A minibinder against ribosome maturation factor RimM

The target is RimM from Bacteroidales, possibly a single domain of it: MITLDRLTPIGRLGKPHGINGEINAYLDVDIDIDSLKRIILMIDGIYVPFFIASMRQKRSDTFIMALDDINNEREAAELTNHPLYVLTSDNVIAEDDIDEDDRGLYASDLIGFTVIDDATRQTVGEITDINDSTENVLFVVATPSSATVYLPVADEFITEIDTDRRILRMNLPEGILDL

The starting design is a minibinder of 77 residues: SIILFDEDVERRAREAGFNEENLRILEKVLEANAEFGVMTPEDLEIYFEQARKSVKYVIMEFKFFLEYELPELRRRR

The site on the target centres on strands bearing Ile43, Ile46, Val48, Pro49, Phe50 and Phe51. Around this hydrophobic surface lie the N-terminal Met1 and Ile2, the basic Arg6 and Arg38, and the acidic Asp44, Asp69 and Glu78. The binder meets it mainly with its fourth helix, supported by the third. All structures and outcomes here are computed predictions, and none has been checked by experiment. Each candidate is made from the incumbent, the best design so far, and compared with it. Substituted residues always belong to the binder.

1. The first candidate has arginine in place of Gln50, valine in place of Phe64 and aspartate in place of Glu69. Gln50 touches target Asp44 and Ile46, Phe64 nestles among target Ile2, Arg38, Pro49, Phe51 and Leu87, and Glu69 pairs with target Arg6. The predicted verdict is greatly reduced binding. No reliable bound structure emerges, so the contacts offer no explanation, though shrinking the well-surrounded Phe64 is a plausible cause.

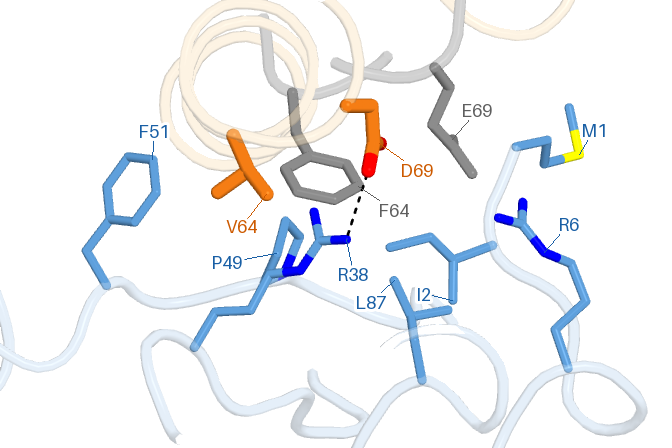
Valine in place of Phe64 and aspartate in place of Glu69 near target Ile2, Arg6 and Phe51, with old side chains gray, new ones orange and target residues blue. These views use one predicted model apiece and draw its polar contacts as dashes; only those that persist from model to model count as bonds in the text.

2. Arginine stands in place of Lys56, a fourth-helix residue that hydrogen-bonds to the backbone of target Asp69. This variant is predicted to bind more strongly and becomes the incumbent. Arginine keeps the hydrogen bond and adds a salt bridge to target Glu75, probably because its broad guanidinium group can serve both partners.

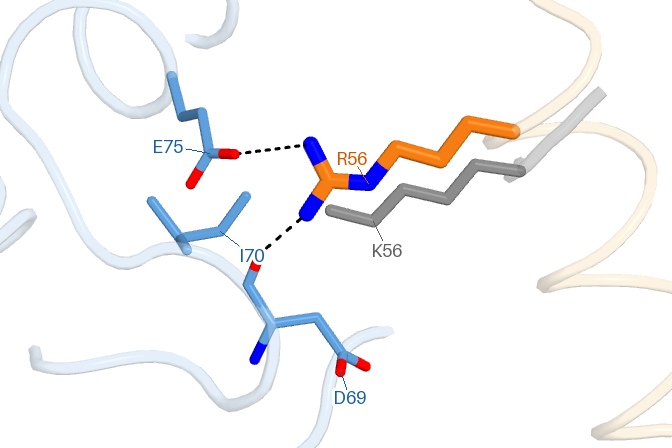
Arginine in place of Lys56, with target Asp69, Ile70 and Glu75.

3. This candidate has arginine in place of both Glu10 and Met60, and histidine in place of Glu61. Glu10 has no lasting target contact, Met60 rests on target Val48 and Phe50, and Glu61 touches target Met1 and Pro49 while bonding to the Ile2 backbone. Modelled binding improves, and all three substitutions are carried forward. Arg60 preserves methionine's packing and adds contact with target Pro49, a hydrogen bond to its backbone and a salt bridge to target Asp69. His61 lies against target Ile2 and Ile46 and bonds to the backbone of target Tyr47. Arg10 remains unengaged, so the gain likely comes from position 60, 61 or both.

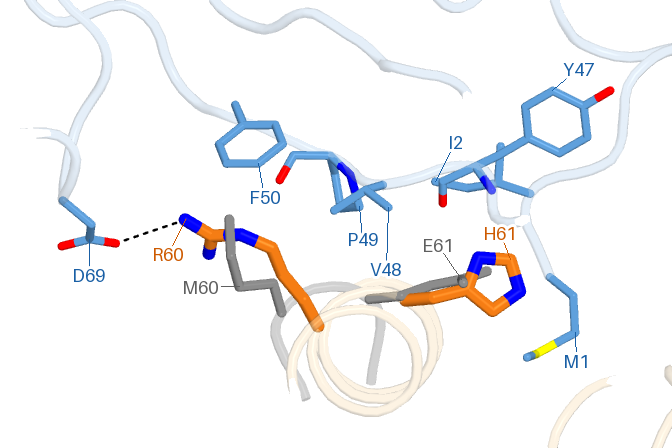
Histidine in place of Glu61 and arginine in place of Met60, with target Ile2, Tyr47, Pro49, Phe50 and Asp69.

4. Methionine goes in place of Gln50, leucine in place of Tyr68 and isoleucine in place of Glu69. In the incumbent, Gln50 meets target Gly45 and Ile46, Tyr68 lies on target Phe51, and Glu69 engages target Arg6 and the Met1 backbone. The computed verdict is reduced binding. Met50 touches target Ile43, Asp44 and Ile46, Leu68 shifts to target Arg38, and Ile69 leans on target Ile2 and Arg6. This packing apparently fails to repay the lost polar bonds and aromatic contact.

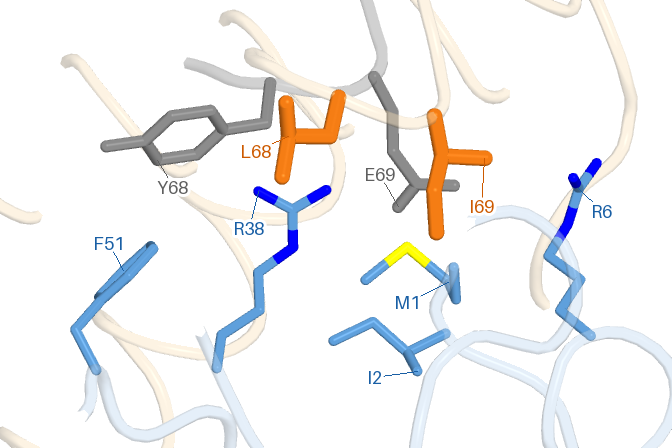
Isoleucine in place of Glu69 and leucine in place of Tyr68, with target Met1, Arg6, Arg38 and Phe51.

5. Phenylalanine is put in place of Val38, a loop residue against target Met1, and threonine in place of Lys53, which touches target Asp44. The variant is expected to bind about as strongly, and the incumbent stays. Phe38 still meets Met1, while Thr53 only grazes Asp44, suggesting that both positions have some latitude.

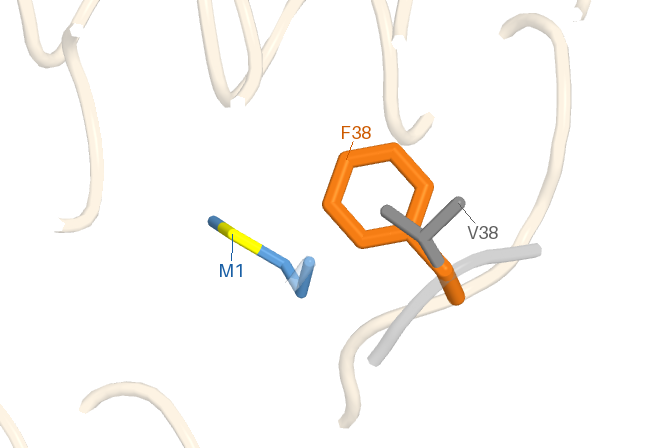
Phenylalanine in place of Val38, beside target Met1.

6. The substitutions are leucine in place of Gln50, glutamine in place of Arg60 and alanine in place of Phe62. Gln50 meets target Gly45 and Ile46, Arg60 spans target Val48 to Phe50 and pairs with Asp69, and Phe62 touches target Met1. Predicted binding worsens sharply. Leu50 finds target Ile43, Asp44 and Ile46, but Gln60 retains only target Phe50, and Ala62 has no stable partner. Losing arginine's network and the ring beside Met1 could both contribute.

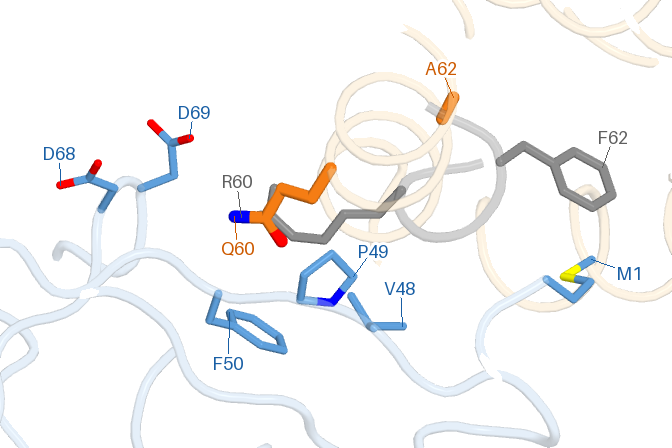
Glutamine in place of Arg60 and alanine in place of Phe62, with target Met1, Pro49, Phe50 and Asp69.

7. Phenylalanine stands in place of Tyr47, which touches target Met1, and arginine in place of Tyr68, which lies on target Phe51. The modelled verdict is much weaker binding. Phe47 keeps its contact and adds target Ile46. Arg68 still reaches Phe51 but brings its positive charge close to target Arg38, making repulsion a likely, though not isolated, cause.

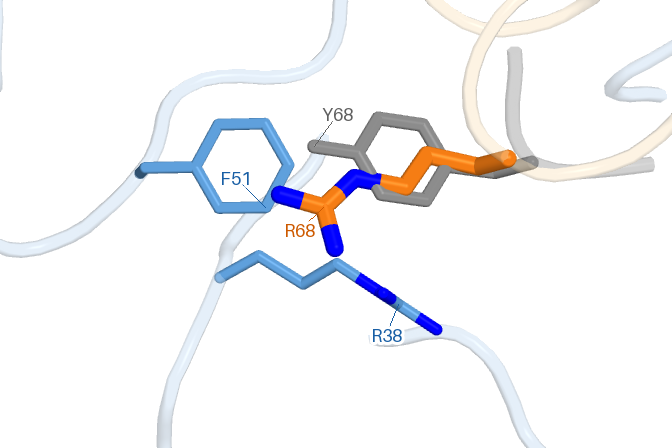
Arginine in place of Tyr68, with target Arg38 and Phe51.

8. Tyrosine goes in place of the binder's Ile46, a third-helix residue without a stable partner, and lysine in place of Arg56, which by now pairs with target Glu78. The variant is predicted to bind more strongly and becomes the incumbent. Tyr46 settles against target Gly45 and hydrogen-bonds to its backbone, while the restored Lys56 keeps the salt bridge. Glycine leaves the main chain accessible to a flat ring, so tyrosine seems the likelier source of the gain.

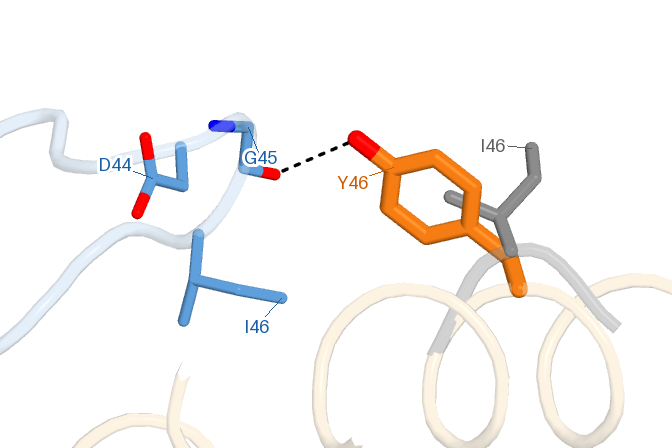
Tyrosine in place of binder Ile46, with target Asp44, Gly45 and Ile46.

9. This candidate carries methionine in place of Phe64, whose ring sits among target Ile2, Arg38, Pro49, Phe51 and Leu87, and proline in place of Phe65, which rests on target Met1. Computed binding falls steeply. Met64 loses Phe51 but keeps the other partners, and Pro65 scarcely reaches Met1. Proline also lacks the amide hydrogen that a helix uses, so it may disturb the fourth helix itself.

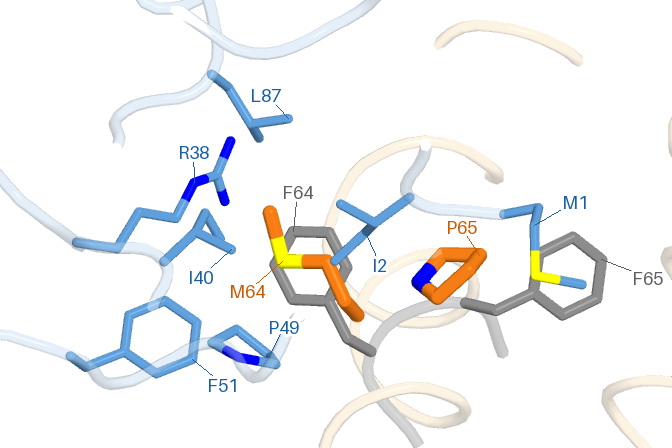
Methionine in place of Phe64 and proline in place of Phe65, with target Met1, Ile2, Pro49, Phe51 and Leu87.

10. Valine is put in place of Tyr57 and isoleucine in place of Tyr68. Tyr57 lies on target Ile43 and Val48 and hydrogen-bonds to Glu78, while Tyr68 touches target Phe51. The predicted verdict is greatly reduced binding. Val57 contacts target Ile43 and Ile46, Ile68 merely brushes target Arg38, and binder Lys56 loses its salt bridge. These short, branched side chains probably lack the reach of the rings.

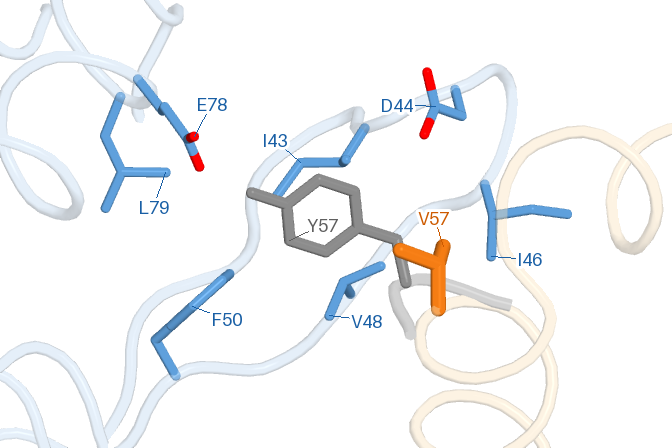
Valine in place of Tyr57, with target Ile43, Ile46, Val48 and Glu78.

11. Here valine stands in place of Met39, histidine in place of Tyr46 and leucine in place of Tyr57. Met39 grazes target Met1, Tyr46 engages target Gly45, and Tyr57 meets target Ile43, Val48 and Glu78. The variant is expected to bind far less strongly. Val39 remains marginal, and His46 keeps the backbone bond without the packing. Leu57 retains both hydrophobic partners, but target Glu78 loses its links to binder positions 56 and 57, which hints that hydrophobic contact alone is insufficient here.

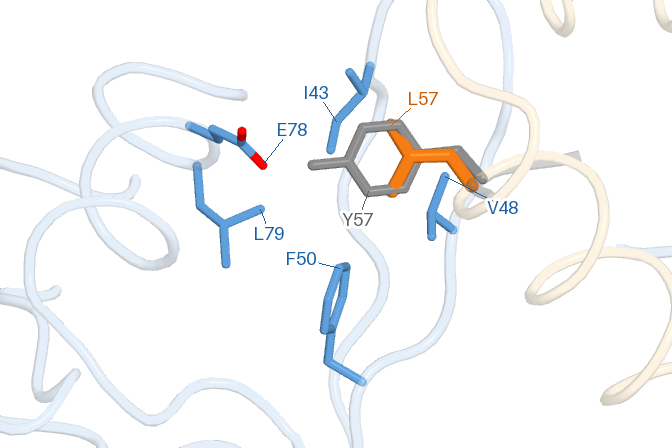
Leucine in place of Tyr57, with target Ile43, Val48 and Glu78.

12. The sole substitution is valine in place of Glu69, which touches target Met1, hydrogen-bonds to its backbone and forms a salt bridge with target Arg6. Modelled binding worsens greatly. Val69 hardly reaches either partner, so the carboxylate's bonds appear important. The milder loss in candidate 4 may reflect isoleucine's better packing, although other substitutions cloud that comparison.

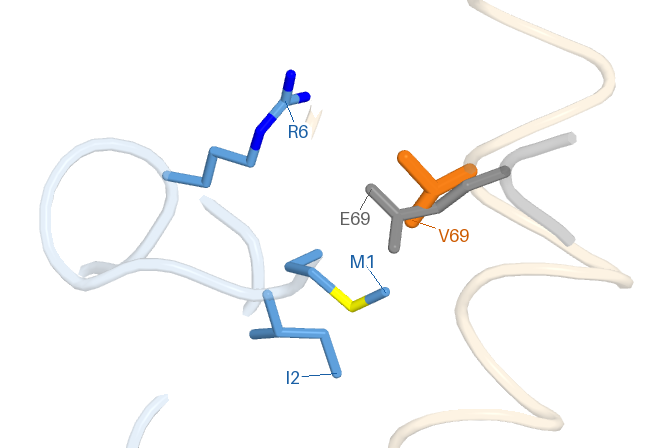
Valine in place of Glu69, with target Met1, Ile2 and Arg6.

13. Isoleucine goes in place of Tyr46, and methionine in place of both Ile59 and Arg60. Tyr46 engages target Gly45, Ile59 has no regular partner, and Arg60 links target Val48, Pro49, Phe50 and Asp69. The computed verdict is reduced binding. Neither position 46 nor 59 now holds the target, and Met60 keeps only Val48 and Phe50. The two returns to starting residues probably surrender earlier gains.

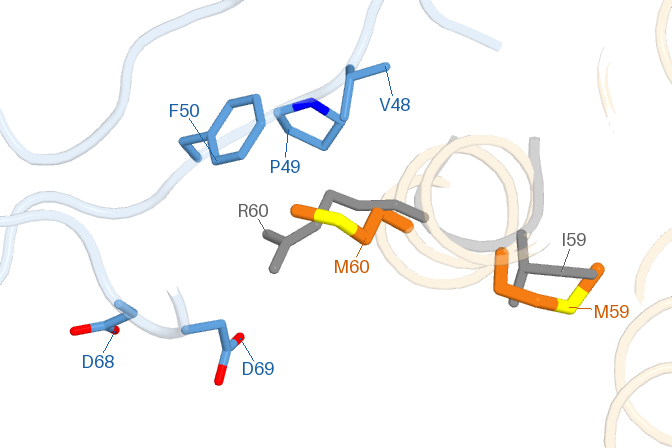
Methionine in place of Arg60 and Ile59, with target Val48, Pro49, Phe50 and Asp69.

14. Tryptophan stands in place of both Val38, now only brushing target Met1, and the binder's Tyr47, now resting on target Ile46. The variant is predicted to bind much less strongly. Each tryptophan lies against its predecessor's partner, but binder Tyr46, Val58 and Arg60 lose packing with target Gly45, Ile46 and Pro49, respectively. The added bulk may be displacing the surrounding interface.

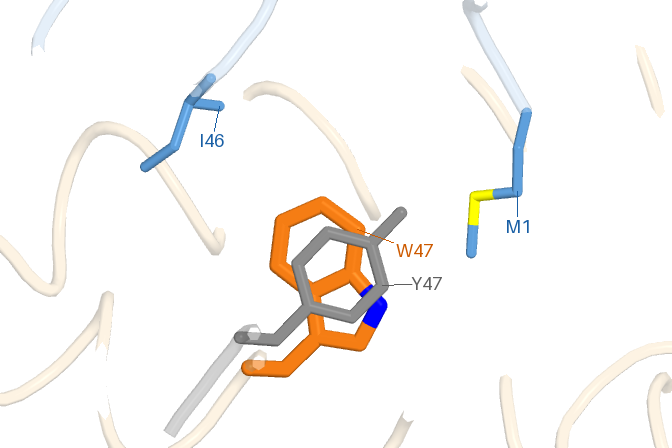
Tryptophan in place of binder Tyr47, with target Met1 and Ile46.

15. This candidate has methionine in place of Val29, lysine in place of Tyr57 and glutamine in place of Tyr68. Val29, in the second helix, has no lasting contact, Tyr57 meets target Ile43, Val48 and Glu78, and Tyr68 touches target Phe51. Predicted binding drops sharply. Met29 reaches target Met1, Lys57 pairs with target Asp44, and Gln68 bonds to target Arg38 while still touching Phe51. These additions seem not to offset the loss of both rings, the Glu78 links and the bond from binder Arg60 to target Pro49.

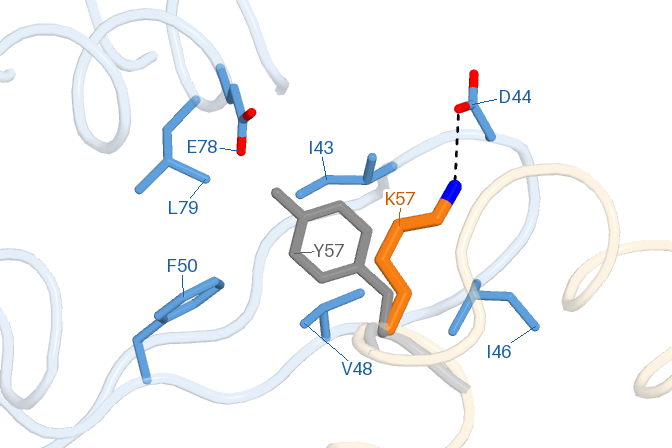
Lysine in place of Tyr57, with target Ile43, Asp44, Val48 and Glu78.

16. Alanine is put in place of the binder's Tyr47, which lies on target Ile46, and methionine in place of Arg60, which engages target Val48 to Phe50 and Asp69. The modelled verdict is reduced binding. Ala47 makes no lasting contact, and Met60 again lacks the backbone bond and salt bridge. This supports a role for arginine's polar tip, though the missing ring may share responsibility.

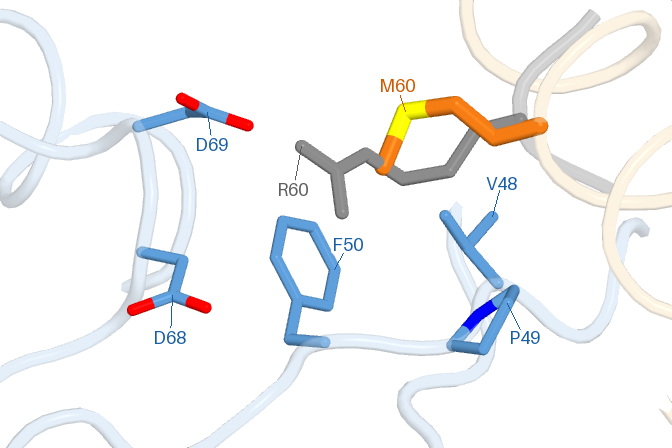
Methionine in place of Arg60, with target Val48, Pro49, Phe50 and Asp69.

17. Lysine goes in place of Arg12, an unengaged first-helix residue, and phenylalanine in place of Tyr46, which touches and hydrogen-bonds to target Gly45. The variant is expected to bind about as strongly, leaving the incumbent in place. Phe46 lies against target Gly45 and Ile46 without the hydrogen bond, suggesting that the ring matters more than its hydroxyl.

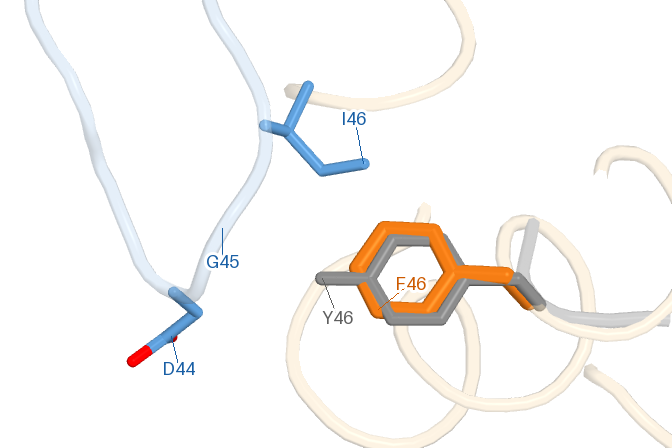
Phenylalanine in place of Tyr46, with target Asp44, Gly45 and Ile46.

18. Tryptophan stands in place of Tyr68, which rests on target Phe51. Computed binding holds roughly level, and the incumbent stays. Trp68 keeps the same partner, consistent with a position that needs an aromatic face and has room for a larger one.

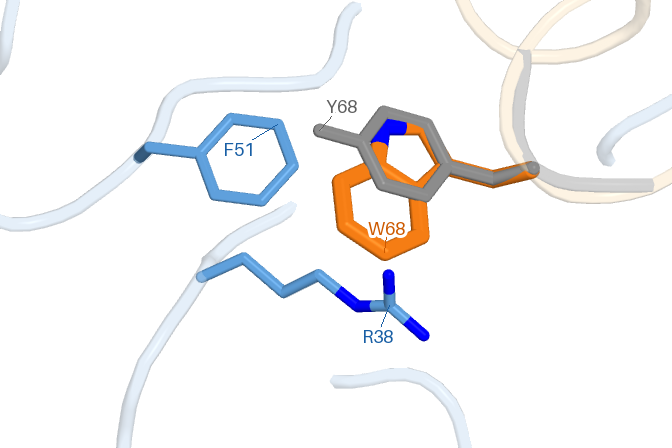
Tryptophan in place of Tyr68, with target Arg38 and Phe51.

The best design overall is candidate 8, predicted to bind far better than the starting design, with a confidently modelled interface. It carries arginine in place of Glu10, tyrosine in place of Ile46, arginine in place of Met60 and histidine in place of Glu61.

Its sequence is: SIILFDEDVRRRAREAGFNEENLRILEKVLEANAEFGVMTPEDLEYYFEQARKSVKYVIRHFKFFLEYELPELRRRR

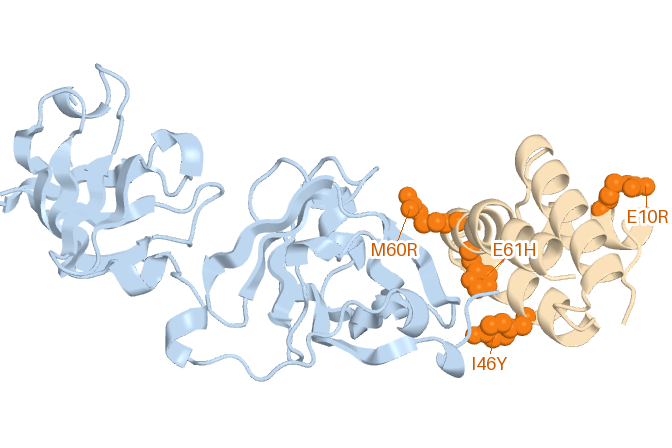
The whole final complex, with the target pale blue, the binder pale orange and the side chains that differ from the start as orange spheres.

Against RimM, the predictions favor a helix that covers the hydrophobic strands while bonding to exposed backbone and flanking charges. On the binder, this means tyrosine at 57 for target Ile43, Val48 and Glu78, arginine at 60 for target Pro49 and Asp69, and a positive side chain at 56. Histidine at 61 fits the same pattern, though its contribution is never isolated. Glutamate at 69, facing target Met1 and Arg6, has direct support from a single substitution. The favored designs also place phenylalanine at 62, 64 and 65, tyrosine or tryptophan at 68 against target Phe51, and tyrosine or phenylalanine at 46 over target Gly45.

The predictions disfavor removing the carboxylate at 69. On the less certain evidence of combined substitutions, they also argue against nonaromatic residues at 57, 64 and 68, an uncharged residue at 60, positive charge beside target Arg38, proline within the fourth helix, and tryptophans together at 38 and 47.